User: The target is a DUF6455 domain-containing protein from Azospirillum.

Target sequence: MEARVDQIEQRALNMPRMMRRLGVDSEAAYGCGLGLMIARAARRCSQCRTVETCTAWLGRPAADTAHRDFCPNAELFERLAG

Starting nanobody, numbered sequentially: QVQLVESGGGLVQAGGSLRLACIASGRTSFINGMAWFRQAPGKEREFVAAIDLLFGRTYYGESVKGRFTISRDNAKNTVYLQMNRLKPEDTAVYFCAAAYFLLGDYYEEEDFDFWGQGTQVTVSS

The two are predicted to dock like this:
Amino acid sequence: MEARVDQIEQRALNMPRMMRRLGVDSEAAYGCGLGLMIARAARRCSQCRTVETCTAWLGRPAADTAHRDFCPNAELFERLAG
Amino acid sequence: QVQLVESGGGLVQAGGSLRLACIASGRTSFINGMAWFRQAPGKEREFVAAIDLLFGRTYYGESVKGRFTISRDNAKNTVYLQMNRLKPEDTAVYFCAAAYFLLGDYYEEEDFDFWGQGTQVTVSS
């Protein structure tokens, strides 16, 4: 129980942290016509198989683009950042 | 694990007001959205209102827009539903719901991970 709960909870923390790290703002994320894209991103994060890699990357200063190798939403979030 | 407890339901005359509260306890720091749903006898559960706990954005079902207001306290452990100008058609069991992930502007009951037991609201004519 605790190990599985920890993973979903960590994914839930990681998603908003990743969005902030990559510069996604609330208007881009929740603007008109983007609700479906955010729902799809949430589904990808809820099932992410790289949660530990993501957590470690978020724990470091933002200095590289290694997120592109593990995050299923990397391209989407970068596009929403502009 | 998150527990949700609703309060504030009761009997009120048409045109009156009620304020519902939903108190979340347990592992609440991982919850990014909370909502209210309602279910009248013989009907499907209906979305009422939601709030994004990350950005504070609010969303309303068409039948309650302009009459109901969803809000939260600063600690983000409690969400309120202020219900004004109540009608007999608002009579239902009101359920609080919470989700791990942001859901955009599209909300179905399957999108929520935790549910309260519900509180009865009865609006008499």

Advisor: Every structure and effect on binding described here comes from computation rather than experiment.

User: The first candidate is F30→D, in the nanobody's CDR1. What happens?

Advisor: The starting design has no reliable pose, so F30's partners are unknown. The mutation is expected to hurt, and the pose stays uncertain.

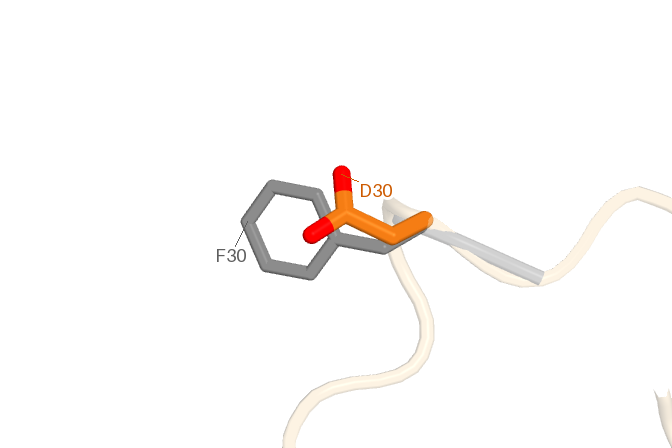
F30→D with the old binder overlaid and no target residue nearby; close-ups show old side chains gray, new ones orange and target residues blue. The close-ups each come from a single predicted structure, whose polar contacts are dashed; some don't hold up in repeat predictions, and the text doesn't count them.

User: What about F101→L, in CDR3?

Advisor: F101 likewise has no dependable contacts to go on. Leucine is expected to hurt, and without a settled pose the cause is unclear.

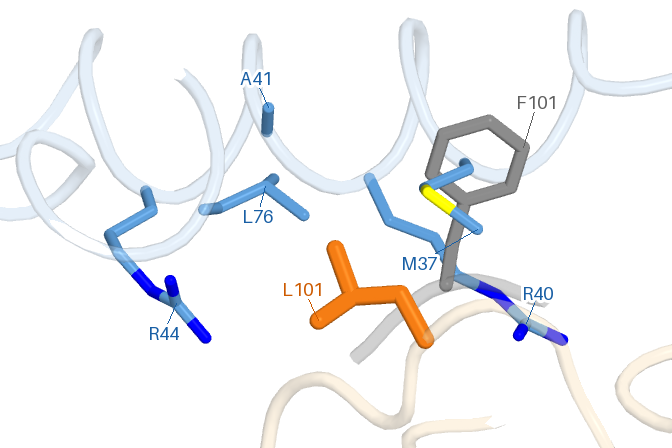
F101→L, old binder overlaid, with target M37, R40, A41, R44 and L76.

User: And F55→P, in CDR2?

Advisor: What F55 touches is also uncertain. Proline should hurt. It removes an aromatic ring and restricts the backbone, but no trustworthy pose shows whether either matters.

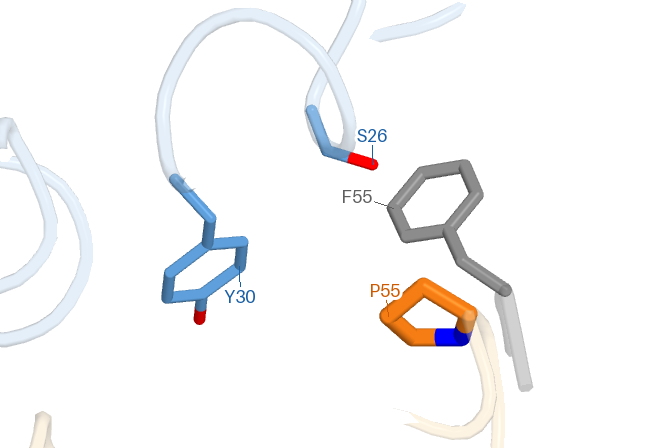
F55→P with target S26 and Y30.

User: How does Y100→L fare, in CDR3?

Advisor: Y100's partners are unresolved in the starting design. Trading its ring and hydroxyl for leucine is expected to hurt, and the placement remains doubtful.

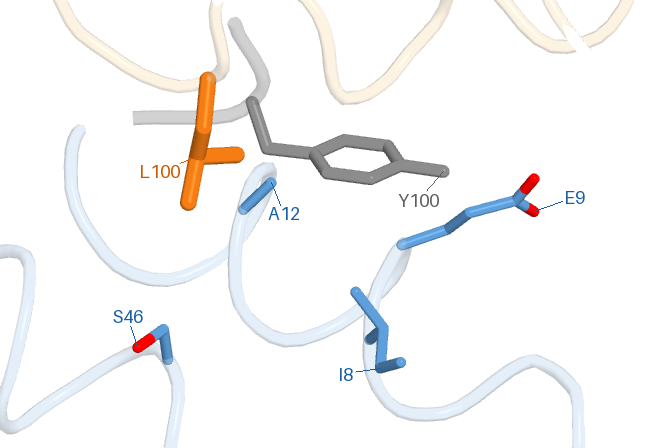
Y100→L with target I8, E9, A12 and S46.

User: And a larger ring there, Y100→W?

Advisor: From the same uncertain start, this too is expected to hurt, with no credible contacts to explain it. The starting sequence remains the best design so far.

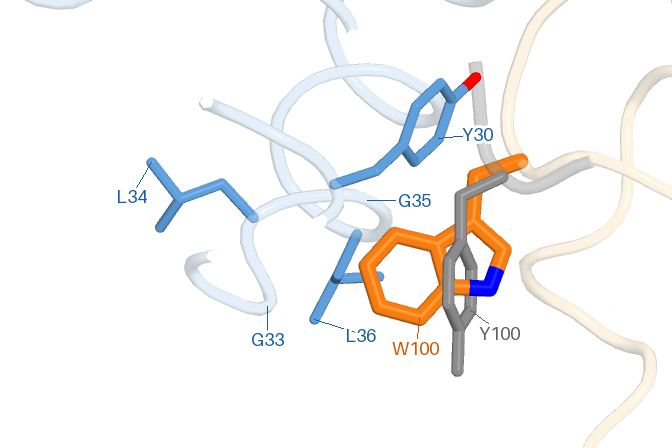
Y100→W, old binder overlaid, with target Y30, L34, G35 and L36.

User: What does F30→T do?

Advisor: It replaces a ring of unknown contacts, and is expected to help. A confident pose appears, with T30 against the target's helical residues E9 and L13. Small, uncharged threonine probably fits beside L13 without the charge repulsion aspartate could meet from E9. This becomes the best design so far.

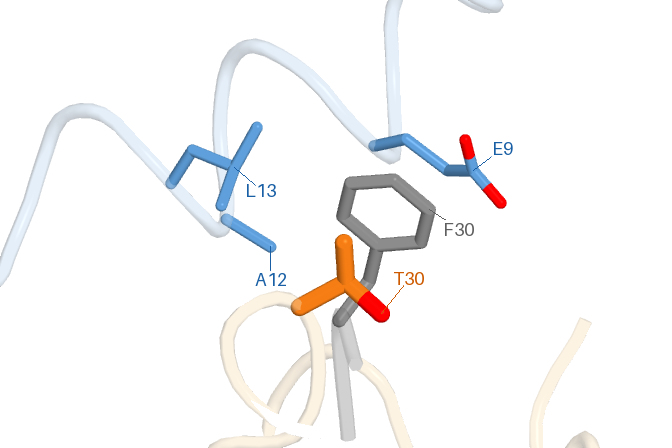
F30→T with target E9, A12 and L13.

User: With T30 in place, what about D52→H in CDR2?

Advisor: D52 only grazes the target's I38. Histidine is predicted to hurt. It brushes A42 instead, and such faint contacts leave the loss unexplained.

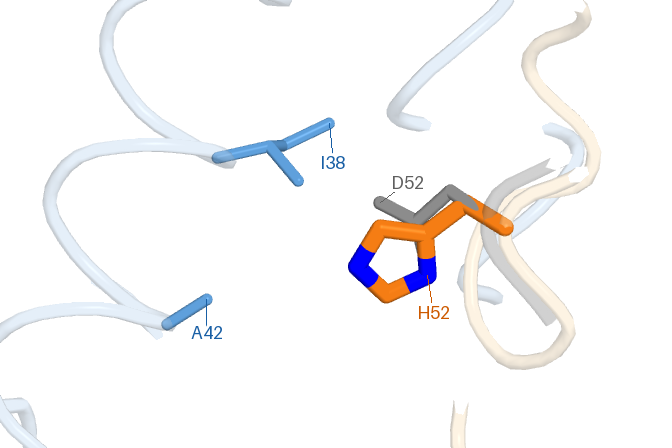
D52→H with target I38 and A42.

User: How about Y100→T?

Advisor: Y100 now rests on the target's I8, E9 and A12 and hydrogen-bonds to E9. The mutation is expected to hurt badly. The pose becomes unreliable, probably because threonine is too short to cover that stretch of helix.

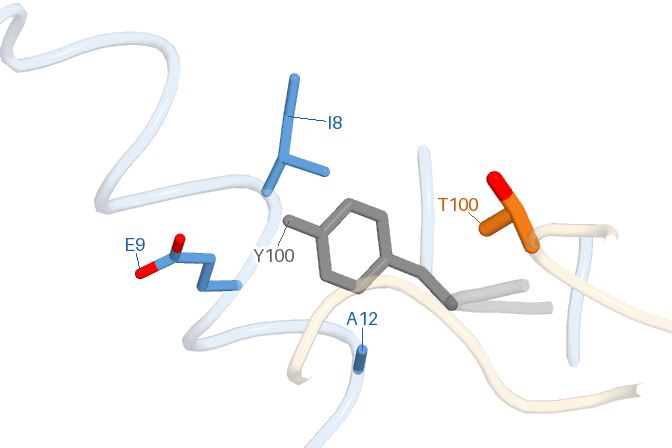
Y100→T with target I8, E9 and A12.

User: What if the nanobody takes T30→Y?

Advisor: T30 lies against the target's E9 and L13, and the swap is expected to hurt. Tyrosine keeps both partners, but the pose shifts. Nanobody F55 gains the target's Y30 and loses I38, L54 leaves the target's M15, and Y100 loses its hydrogen bond to E9. The bulky ring seems to nudge the other loops out of position, so T30 stays.

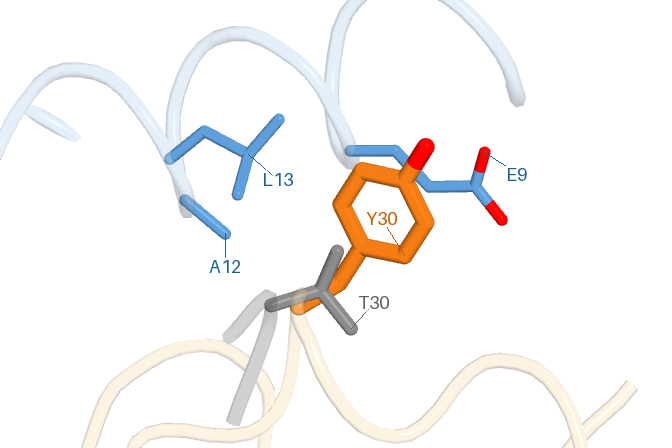
T30→Y with target E9, A12 and L13.

User: And next door, S29→D?

Advisor: S29 barely reaches the target's A12 and L13. Little change is expected. Aspartate leans on L13, but a charged group probably gains little from a hydrophobic neighbor. Serine is kept.

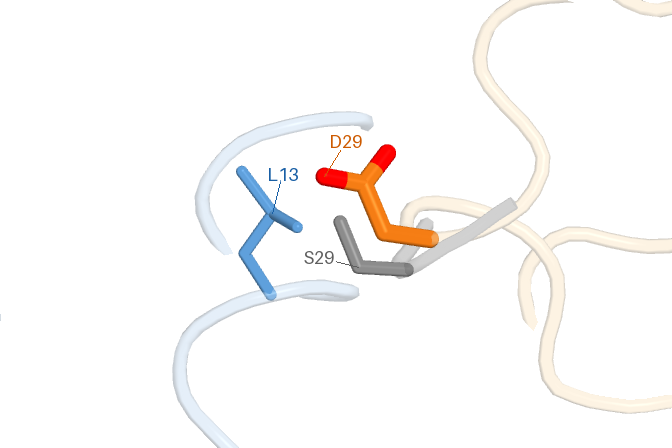
S29→D with target L13.

User: What comes of Y100→M?

Advisor: This gives up the tyrosine that covers the target's I8, E9 and A12 and bonds to E9. It is expected to hurt severely, and no dependable pose remains. With leucine, tryptophan and threonine also faring worse, the site appears to want tyrosine's particular combination of flat ring and hydroxyl.

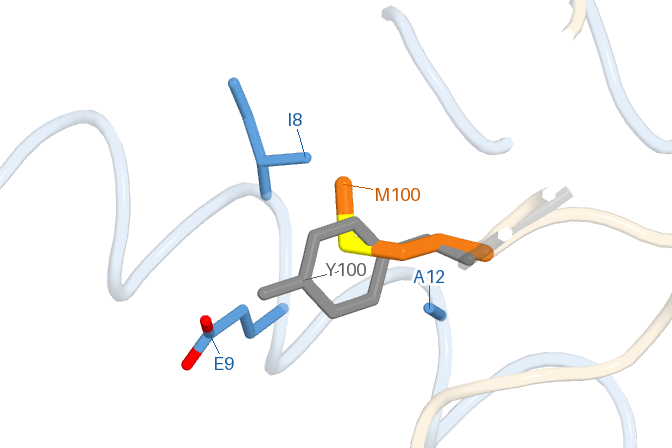
Y100→M with target I8, E9 and A12.

User: What does adding a hydroxyl with F101→Y do?

Advisor: F101 nestles among the target's I8, R11, A12, M15, A42, C45 and S46, bridging two helical segments. The mutation is expected to hurt greatly. The model can no longer place the nanobody with confidence, which suggests a snug, largely nonpolar pocket with no room for a hydroxyl.

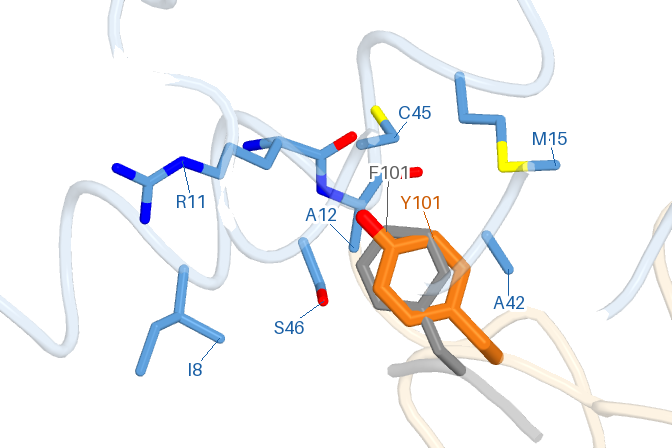
F101→Y with target I8, R11, A12, M15, A42, C45 and S46.

User: And F101→Q?

Advisor: Glutamine replaces the ring in that same pocket, and should also hurt a great deal. The pose again turns uncertain. A flexible, polar amide is probably a poor filler here, and leucine's earlier result is consistent with a preference for phenylalanine's shape.

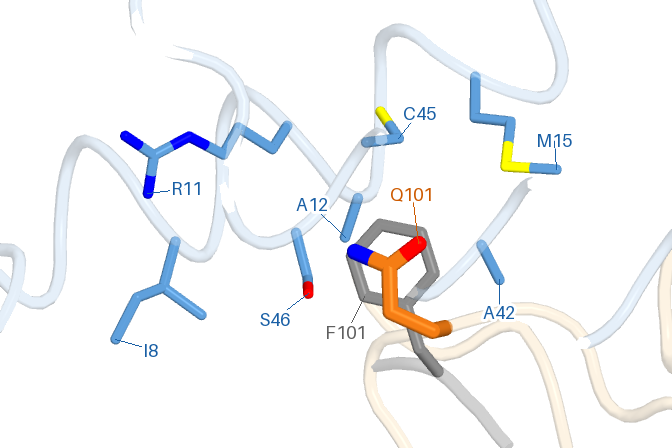
F101→Q with target I8, R11, A12, M15, A42, C45 and S46.

User: How does R57→L turn out, in CDR2?

Advisor: R57 lies across the target's Y30 and I38. Leucine is expected to help. It settles on the target's L34, while nanobody F55 picks up V24, Y30 and L34. Removing a long, charged side chain likely lets the loop sit closer to this hydrophobic patch. The best design so far now carries T30 and L57.

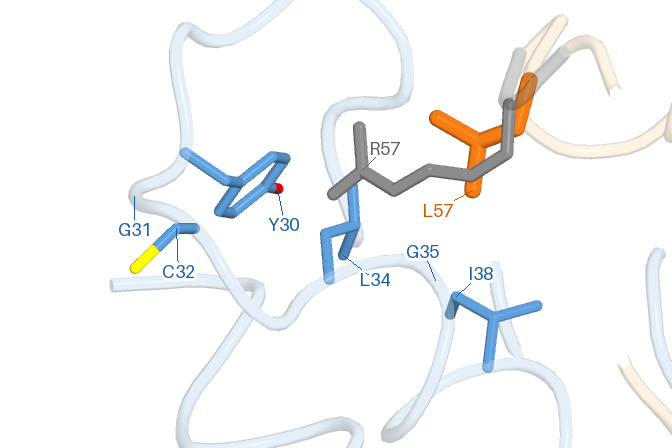
R57→L with target Y30, L34, G35 and I38.

User: What about N32→D, in CDR1?

Advisor: N32 hydrogen-bonds to the backbone of the target's A12. Despite the similar shape, aspartate is expected to hurt sharply, and confidence in the pose is lost. Asparagine's amide probably donates to the backbone carbonyl, whereas aspartate cannot donate and would put a negative charge against that oxygen.

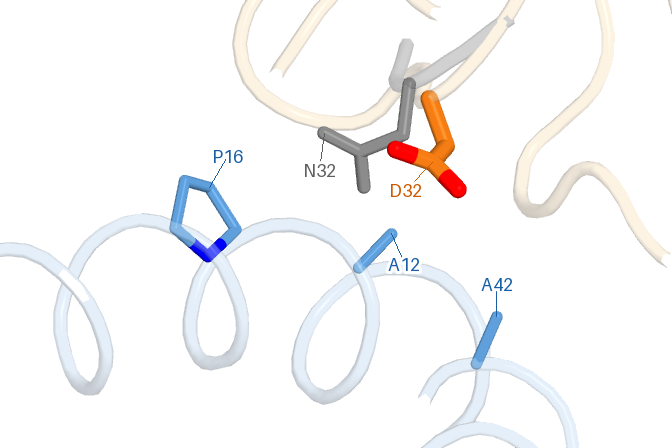
N32→D, overlaid on the earlier pose, with target A12, P16 and A42.

User: And L54→F, in CDR2?

Advisor: L54 touches the target's M15, P16 and M19. This mutation is expected to help. Phenylalanine gives up M15, keeps P16 and M19, and extends to R20 and the loop residues V24 and S26. The broader ring probably covers more surface where helix meets loop. F54 joins T30 and L57 in the best design so far.

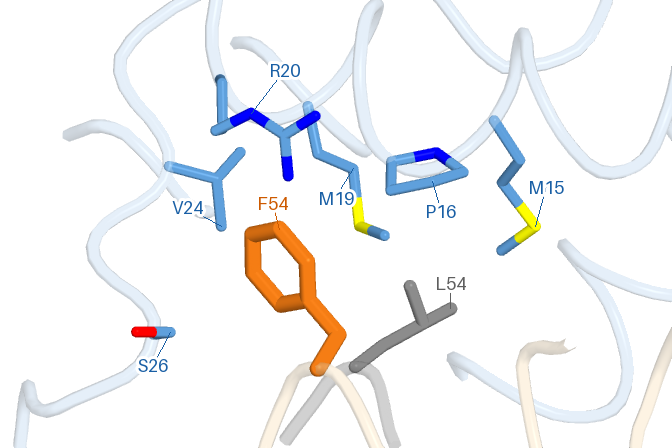
L54→F with target M15, P16, M19, R20, V24 and S26.

User: What does S29→H do?

Advisor: S29 makes only glancing contact with the target's A12 and L13. Predicted binding is essentially unchanged. Histidine just skims L13, and nanobody R27 gains packing against the target's E9 without evident benefit. Position 29 seems to be a tolerant edge of the interface, and serine stays.

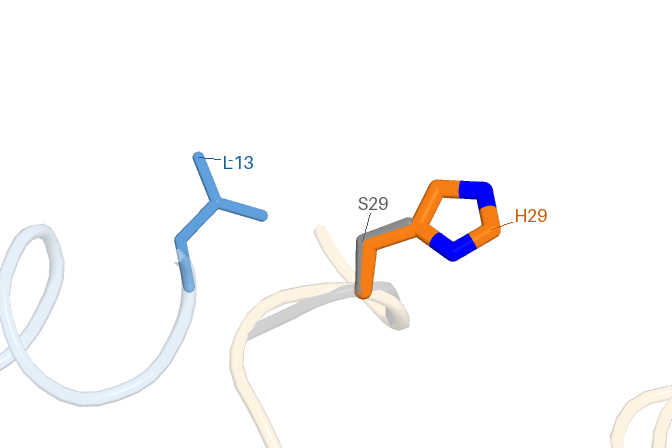
S29→H with target L13.

User: Which design is best overall?

Advisor: The one combining F30→T, R57→L and L54→F. It has a confident modelled interface and is predicted to bind far better than the start.

Its sequence: QVQLVESGGGLVQAGGSLRLACIASGRTSTINGMAWFRQAPGKEREFVAAIDLFFGLTYYGESVKGRFTISRDNAKNTVYLQMNRLKPEDTAVYFCAAAYFLLGDYYEEEDFDFWGQGTQVTVSS

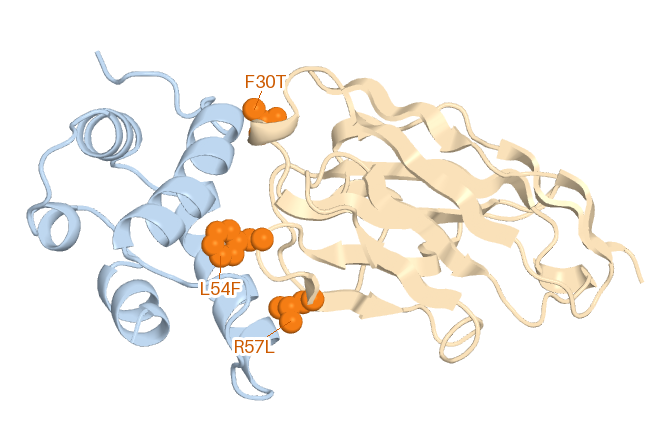
The final complex, target pale blue and nanobody pale orange, with side chains that differ from the start as orange spheres.

User: What does this target want from a binder?

Advisor: The predictions favor hydrophobic packing secured by a few precise polar contacts. In CDR3, that means phenylalanine at 101, filling the pocket between the target's I8, M15, A42 and C45, and tyrosine at 100, lying along the helix and bonding to E9. Nanobody L103 also contacts A42 and R43, with a backbone hydrogen bond to R43, though no candidate varies it.

In CDR2, they favor phenylalanine at 54 and 55 and leucine at 57, together covering the target's P16, M19, V24, Y30, L34 and I38. In CDR1, they favor small, uncharged threonine at 30 and asparagine at 32 to bond with the backbone of the target's A12. Nanobody R27 adds a salt bridge to E9, of untested importance, while position 29 tolerates both substitutions tried.

On the nanobody, the predictions argue against bulky rings at 30, negative charge at 30 or 32, histidine at 52, proline at 55 and arginine at 57. They also discourage replacing Y100 or F101, where even one added hydroxyl is expected to be costly.